Side-chain substitutions in a nanobody against an SCO family protein

A phenylalanine in a loop of the target, an SCO family protein from a Flavobacteriales bacterium, offered its aromatic ring to all three binding loops (CDRs) of the starting nanobody. The structures described here were predicted, and every change in binding was computed from them rather than measured.

Target sequence: MSRGSWILNRLKSSLLLFIIVACSSPKQPLPVFGQKQINNKGEEIDYTVSDFKFLNQHNEIVTLDKYKNQVYVADFFFTTCATICPKMTKQLVRVQKKLQGKKFHIISHTVNPEFDTTDILLNYAIKMDAELSNWDFVTGDAQKIYRQAVSYKLTAIKDTTQLIPFVHSEYLVLVDKKKRIRGLYDGTNTEEVNQLIEDIEWLIQQ

Starting nanobody: QVQLVESGGGLVQAGGSLRLSCAASGSISSFLAVGWYRQAPGKQRELVAAITDSGRIYYADSVKGRFTLSRDNAKNTVYLQMNSLKPEDTAVYYCNVYSNPRYWGQGTQVTVSS

Here is the predicted structure of the unmutated complex.
Amino acid sequence: MSRGSWILNRLKSSLLLFIIVACSSPKQPLPVFGQKQINNKGEEIDYTVSDFKFLNQHNEIVTLDKYKNQVYVADFFFTTCATICPKMTKQLVRVQKKLQGKKFHIISHTVNPEFDTTDILLNYAIKMDAELSNWDFVTGDAQKIYRQAVSYKLTAIKDTTQLIPFVHSEYLVLVDKKKRIRGLYDGTNTEEVNQLIEDIEWLIQQ
Amino acid sequence: QVQLVESGGGLVQAGGSLRLSCAASGSISSFLAVGWYRQAPGKQRELVAAITDSGRIYYADSVKGRFTLSRDNAKNTVYLQMNSLKPEDTAVYYCNVYSNPRYWGQGTQVTVSS
């Protein structure tokens, strides 16, 4: 007469599984940043970062085409930076370890290209224990590196009296497969870098 | 530098409304977004609403349809209209400018009683 409890227990078990899944909120979509642009057909399109042409630590030319259909992180540094840059680079090494096997890139632009040659960049990358299969340390024309920082919305000062302005930014820029800016993260802050790791994974799945 | 001053918080009954204001005292040369975060006791700070430099407005799912973000560029001020307030909306609300560097207000308390 009390065999109905077995059926109710199965329904309760199924309800528990459904409730656990239903309590799982999906991650919210990341914002798309930048003022809208007008294409050649007069259509409004999302802002995309500028193309570039730099040399990496292997003397290879790197352009935006290398990152076609891939998520990437951009930052700015120099090899003689004593404090902020090593912290940022070590955080990015942690990003690589946490996301081992995932398809994404890192591009680190020196802001001191007169000193930071490709050989110096290679030695720096090895010293910092960077995984070079998906990380480009790039050098090139100083003015073009500065303009690239402006394209990532990282420029600090328009009015400078400096002969060679150094762009110091502790911020990491997340760029999606469509070359849109999706986030800005303090590369010296572990919690913000943890958020960057989650956001990279989300963007990879999009 | 830039300072952000929040106002408009307080105590309100469930189902009521509040309007938060955030005024910037200074000039921000560029930014990616401006908006509001909140932090309840013992919880992580979470996004509530933001307007990007593209003009897109984003809302957390928990507030969509109840909260409205607006901006008055002439007053350098961002507003959060909060309608149909629930006890779970109780938190300290922070104004944020998402930029390099970041700017945060000191926070304003919102308390929703049942």
């Amino acid at each position: 007469m009390s065999r109905g409890s077995w059926i109710l227990n199965r329904l309760k078990s199924s309800l528990l599984l459904f409730i656990i899944v239903a309590c799982s909120s999906p991650k919210q979509p990341l914002p798309v940043f930048g003022q809208k642009q007008i294409n050649n057909k007069g259509e409004e399109i999302d802002y995309t970062v500028s193309d570039f042409k730099f040399l990496n630590q292997h003397n290879e030319i790197v352009t935006l085409d290398k990152y076609k259909n891939q998520v990437y992180v951009a930052d700015f540094f120099f090899t003689t930076c004593a404090t902020i840059c090593p912290k940022m680079t070590k955080q990015l090494v942690r990003v690589q370890k946490k996301l081992q096997g995932k398809k994404f890139h890192i591009i680190s632009h020196t802001v001191n290209p007169e000193f930071d040659t490709t050989d110096i960049l290679l030695n720096y990358a090895i010293k910092m224990d960077a995984e070079l299969s998906n990380w480009d340390f790039v050098t090139g024309d100083a003015q073009k590196i500065y303009r690239q920082a402006v394209s990532y919305k990282l420029t600090a000062i328009k009015d400078t009296t400096q002969l060679i302005p150094f762009v110091h930014s502790e911020y990491l820029v997340l760029v999606d497969k469509k070359k849109r800016i999706r986030g800005l993260y303090d590369g010296t802050n572990t919690e913000e870098v943890n958020q960057l790791i989650e956001d990279i994974e989300w963007l990879i799945q999009q | 530098q830039v300072q952000l001053v929040e106002s408009g918080g307080g105590l309100v009954q469930a189902g009521g409304s509040l309007r938060l204001s955030c005024a910037a005292s200074g000039s921000i040369s560029s930014f990616l977004a401006v908006g509001w975060y909140r932090q309840a006791p013992g919880k992580q700070r979470e996004l509530v609403a933001a307007i990007t430099d593209s003009g897109r407005i984003y809302y957390a799912d928990s507030v969509k349809g109840r909260f409205t973000l607006s901006r008055d560029n002439a007053k350098n001020t961002v507003y959060l209209q909060m309608n149909s307030l629930k006890p779970e909306d109780t938190a300290v609300y922070y104004c944020n400018v998402y930029s390099n560097p970041r700017y945060w207000g000191q926070g304003t308390q919102v308390t929703v009683s049942s």

Residues were numbered sequentially along each chain, not by an antibody scheme. Each design was made from, and compared with, the best nanobody so far, called the parent.

Design 1. Leu32 in CDR1, which lay against target Phe33, Lys153 and Leu184, was changed to Gln. Predicted binding was greatly reduced, and the parent was kept. The nanobody could not be placed reliably on the target. A polar amide probably made a poor replacement for a hydrocarbon side chain in these largely nonpolar surroundings.

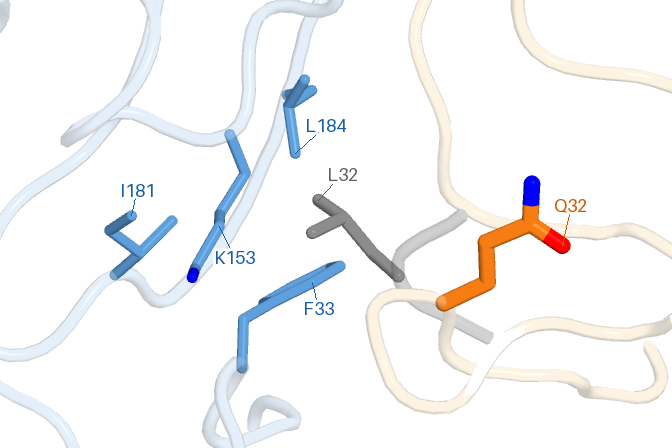
Leu32 to Gln, with the old side chain in gray, the new one in orange, and target Phe33, Lys153, Ile181 and Leu184 in blue. These views use one predicted model apiece and draw its polar contacts as dashes; some don't hold up in repeat predictions, and the text doesn't count them.

Design 2. Arg56 to Gln was combined with Tyr59 to Phe, both in CDR2. Arg56 had touched target Val32 and formed a salt bridge with Asp46, while lying near the target's positively charged Lys36 and Arg180; Tyr59 had only grazed target Gln28. The pair sharply reduced predicted binding and was discarded. No dependable structure emerged to explain the loss, and neither substitution could be blamed alone.

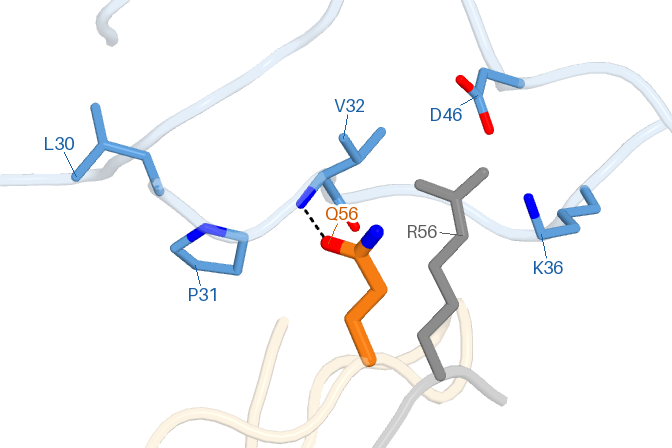
Arg56 to Gln, with target Pro31, Val32, Lys36 and Asp46.

Design 3. Tyr58 to Glu replaced a CDR2 residue that rested on target Pro31 and hydrogen-bonded to the backbone of Val32. Predicted binding was much reduced, so Tyr58 stayed. The new contacts were uncertain, but aromatic rings pack well against proline, and a flexible, charged glutamate probably could not do the same.

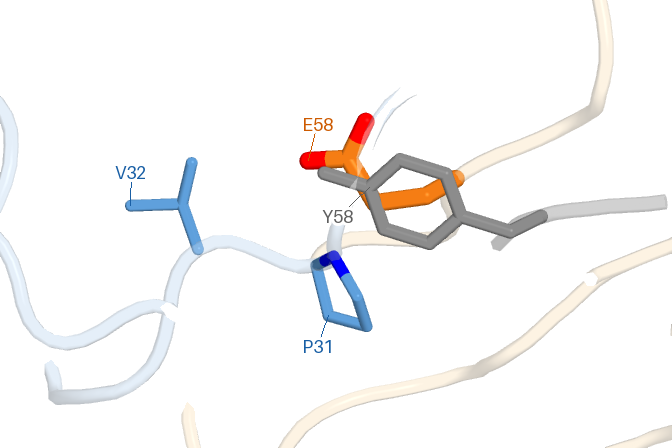
Tyr58 to Glu, beside target Pro31 and Val32.

Design 4. Ser54 to Thr accompanied Tyr58 to Asp. Ser54, in CDR2, had brushed target Val32, Gly34, Gln35 and Lys36, while Tyr58 had engaged target Pro31 and Val32. Predicted binding was strongly reduced, and the parent stood. The complex could not be modelled with confidence. Loss of the tyrosine ring was a plausible cause, although the threonine may have contributed.

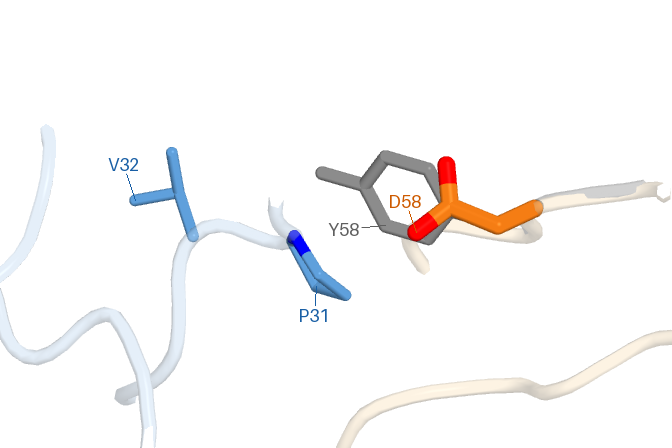
Tyr58 to Asp, laid onto the parent's pose, with target Pro31 and Val32.

Design 5. Ser54 to Gly removed the side chain from a residue in light contact with that same target loop. Predicted binding was essentially unchanged, and serine was retained. The nanobody shifted, leaving Gly54 just within reach of target Gly34 and Gln35 and taking its Arg56 away from target Arg180. The serine hydroxyl apparently contributed little in this parent.

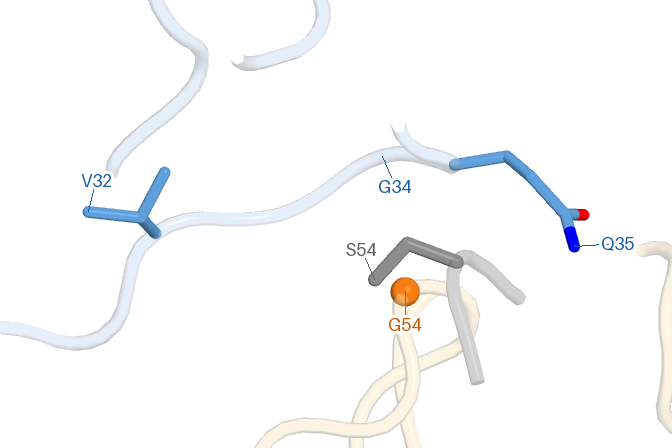
Ser54 to Gly, near target Val32, Gly34 and Gln35.

Design 6. Tyr59 to Phe was paired with Asn100 to Asp in CDR3. Tyr59 had skimmed target Gln28; Asn100 had hydrogen-bonded to the target's Ser169 and Leu154 backbone and leaned on its Tyr171. Predicted binding improved, and this design became the parent. In a shifted pose, Asp100 packed against target Leu154 and Tyr171 and hydrogen-bonded to Ser169 and the Thr155 backbone. The nanobody's Phe59 made no consistent contact, and its Arg56 moved away from target Arg180. These contacts suggested position 100 as the source of the gain, but the substitutions were not tested separately.

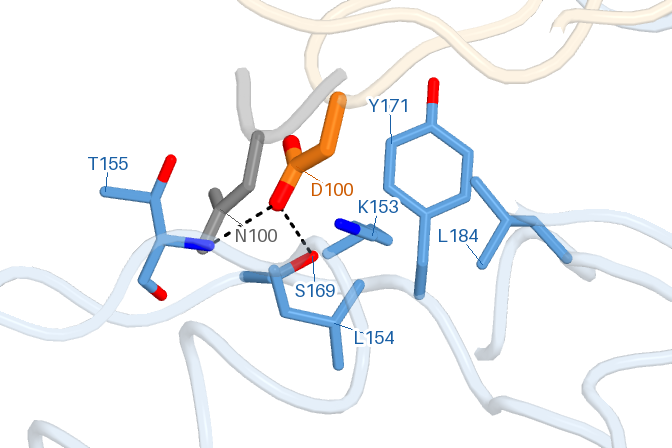
Asn100 to Asp, among target Leu154, Thr155, Ser169 and Tyr171.

Design 7. Tyr98 in CDR3, which packed against target Phe33 and Leu184 and hydrogen-bonded to the Leu184 backbone, was changed to Leu. A large reduction in predicted binding left the parent in place. No reliable pose was found. Leucine is hydrophobic but lacks tyrosine's reach, ring and hydroxyl, any of which may have mattered.

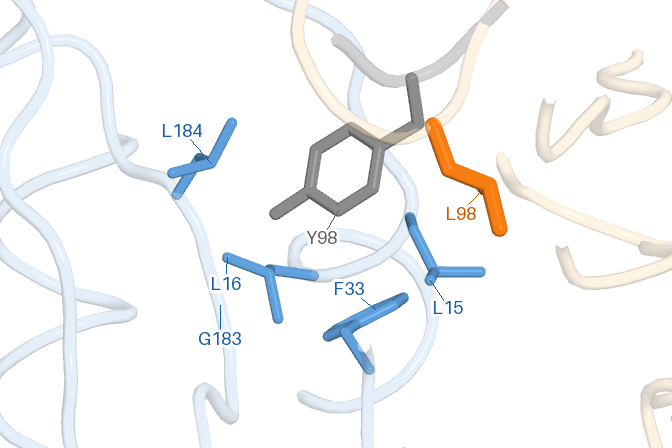
Tyr98 to Leu, laid onto the parent's pose, with target Phe33, Gly183 and Leu184.

Design 8. Asp100 to Ser shortened the residue lying among target Leu154, Thr155, Ser169 and Tyr171. The substitution improved predicted binding and was carried forward. The pose adjusted, with Ser100 touching target Tyr171 and making a backbone hydrogen bond to Thr155. No added contact explained the gain, though a small neutral side chain may have been easier to withdraw from water than a carboxylate.

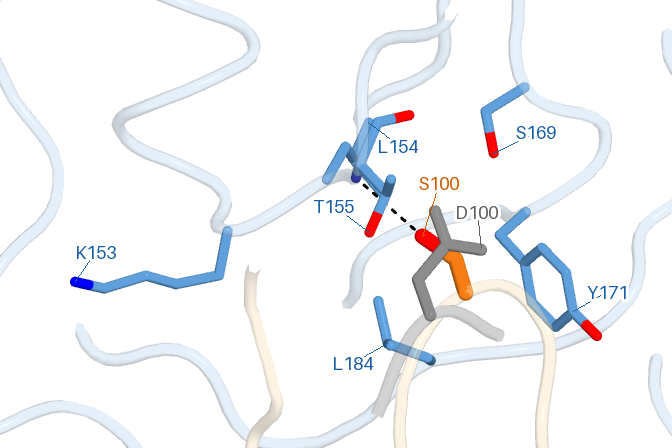
Asp100 to Ser, with target Leu154, Thr155, Ser169 and Tyr171.

Design 9. Asp53 to Ser, in CDR2, was made together with the reversion Phe59 to Tyr. Asp53 had sat against target Gly34 and hydrogen-bonded to its backbone, whereas Phe59 had no lasting partner. Predicted binding was greatly reduced, and neither change was kept. The binding geometry was unresolved. Disruption of the Gly34 contact seemed the likelier cause, without being isolated.

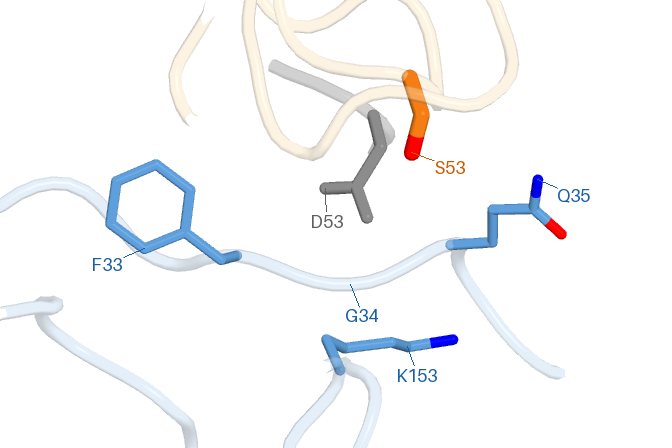
Asp53 to Ser, laid onto the parent's pose, with target Phe33, Gly34 and Gln35.

Design 10. Ser29 to Pro, in CDR1, was combined with Tyr58 to Lys. Ser29 had scarcely reached target Thr155, and Tyr58 still met target Pro31 and the Val32 backbone. With predicted binding severely reduced, the design was dropped. It gave no trustworthy pose. Like designs 3 and 4, it exchanged the ring at position 58 for a charge, although proline could also have distorted CDR1.

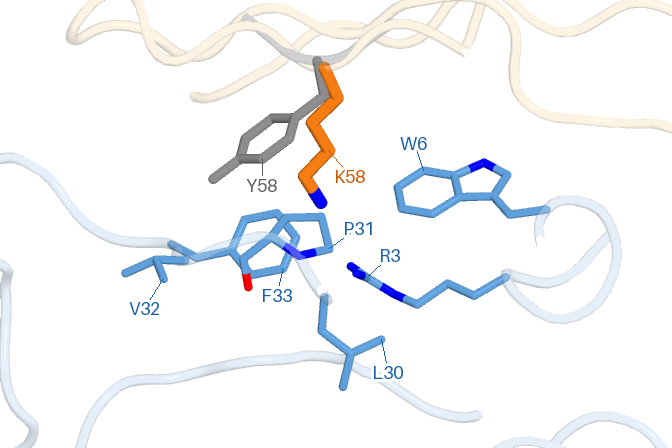
Tyr58 to Lys, laid onto the parent's pose, with target Trp6, Pro31 and Val32.

Design 11. Arg56 to Gln, now made alone, replaced a residue that formed a salt bridge with target Asp46 but lay near the like charge of target Lys36. Predicted binding improved, giving a new parent. The nanobody repositioned so that Gln56 rested on target Pro31 and its own Ser54 gained a hydrogen bond to the target's Val32 backbone. These contacts and relief of repulsion probably outweighed the lost salt bridge. This sequence differed from design 2 only in having Ser rather than Asn at position 100, showing how much a substitution's fate could depend on another loop.

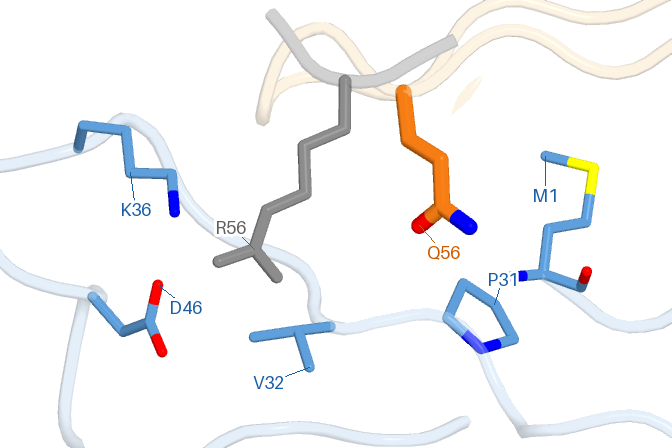
Arg56 to Gln, near target Pro31, Val32, Lys36 and Asp46.

Design 12. Tyr98 was changed to Gln. In this parent the tyrosine touched target Trp6 as well as Phe33 and Leu184, and kept its hydrogen bond to the Leu184 backbone. Predicted binding was sharply reduced, and tyrosine was retained. In the altered pose, Gln98 only grazed target Leu184, and the nanobody's Ser100 lost a hydrogen bond to target Ser169 that was present in the parent. A polar group evidently could not stand in for the aromatic side chain.

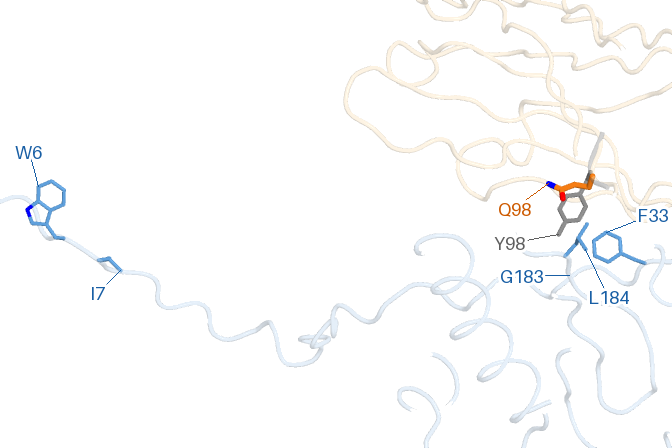
Tyr98 to Gln, with target Trp6, Phe33 and Leu184.

Design 13. Gln56 to Arg was joined by Ser100 to Lys. Gln56 had contacted target Pro31; Ser100 had packed against target Leu154 and Tyr171 and hydrogen-bonded to Thr155 and Ser169. Together they greatly reduced predicted binding and were set aside. No clear arrangement was predicted. Arginine reversed a favorable step and lysine may have been too long for its site, but their shares of the loss were unknown.

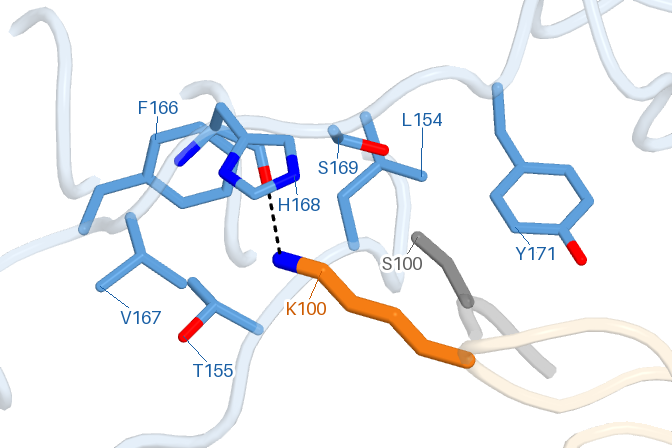
Ser100 to Lys, among target Leu154, Thr155, Ser169 and Tyr171.

Design 14. Ser54, now hydrogen-bonded to the target's Val32 backbone and touching its Phe33, was changed to Arg. Predicted binding was much reduced, so the parent remained. Although the complex could not be modelled reliably, a long cationic side chain plausibly crowded the target loop or was repelled by its Lys36.

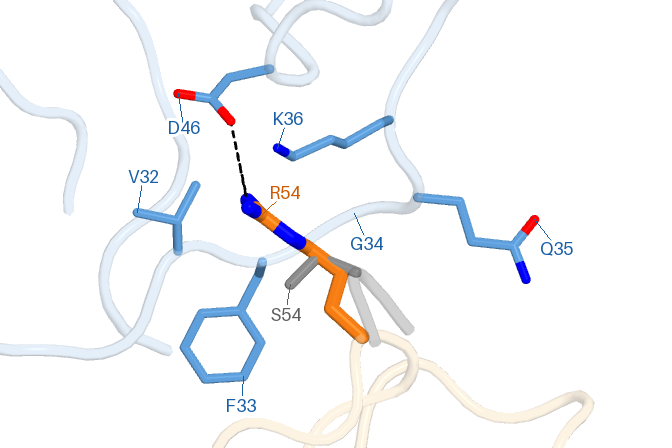
Ser54 to Arg, beside target Val32, Phe33 and Lys36.

Design 15. Tyr98 to Val put a short, branched residue in place of the ring that met target Trp6, Phe33 and Leu184. The substitution strongly reduced predicted binding and was not kept. The pose moved, and Val98 made only marginal contact with target Leu184, without the hydrogen bond. As with leucine, hydrophobicity alone appeared insufficient.

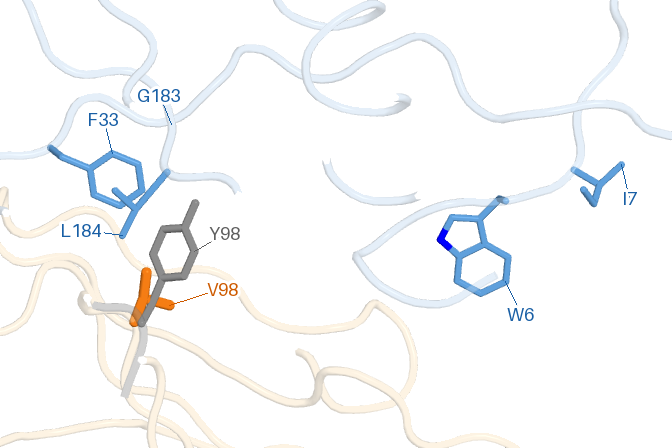
Tyr98 to Val, with target Trp6, Phe33 and Leu184.

Design 16. Ser30 in CDR1, in glancing contact with target Lys153 and Thr155, was changed to Arg. Predicted binding was greatly reduced, and the parent was kept. The nanobody shifted, and Arg30 found no stable partner. Repulsion from target Lys153 was possible, but the faint contacts lost did not explain so large an effect.

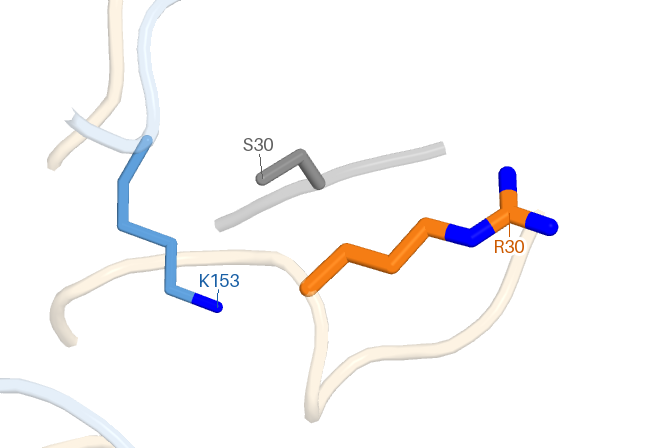
Ser30 to Arg, near target Lys153.

The best nanobody overall was design 11, carrying Arg56 to Gln, Tyr59 to Phe and Asn100 to Ser. Its predicted binding was greatly improved over the start, and its interface was modelled with moderate confidence.

Final nanobody: QVQLVESGGGLVQAGGSLRLSCAASGSISSFLAVGWYRQAPGKQRELVAAITDSGQIYFADSVKGRFTLSRDNAKNTVYLQMNSLKPEDTAVYYCNVYSSPRYWGQGTQVTVSS

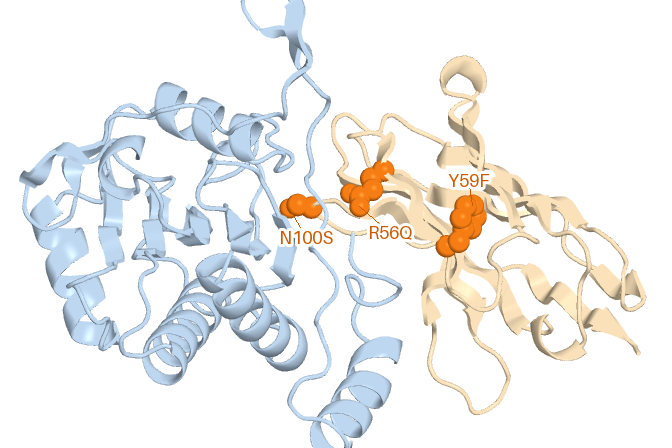
The final complex, with the target in pale blue, the nanobody in pale orange and the side chains that differ from the start as orange spheres.

The predictions favored a binder that covered target Phe33 and Leu184 with nonpolar Leu32 and with Tyr98, which combined aromatic packing with a hydrogen bond to the target backbone. Along the target loop from Pro31 to Lys36, they favored Asp53, a small residue at 54 and, with Ser100 present, neutral Gln56. At binder position 100, beside target Tyr171, small, polar serine fared best. Binder Tyr37, Thr52 and Arg102 also contacted the target, the last through interactions including a salt bridge to target Glu192, but were never varied.

The predictions argued against a polar amide at binder position 32, smaller nonaromatic residues at 98, and arginine at 30 or 54. Lysine at 100 and serine at 53 were suspect, though tried only in pairs. Every design with a charge at 58 also fared poorly, making tyrosine the safer choice even though it was not among the final model's main contacts.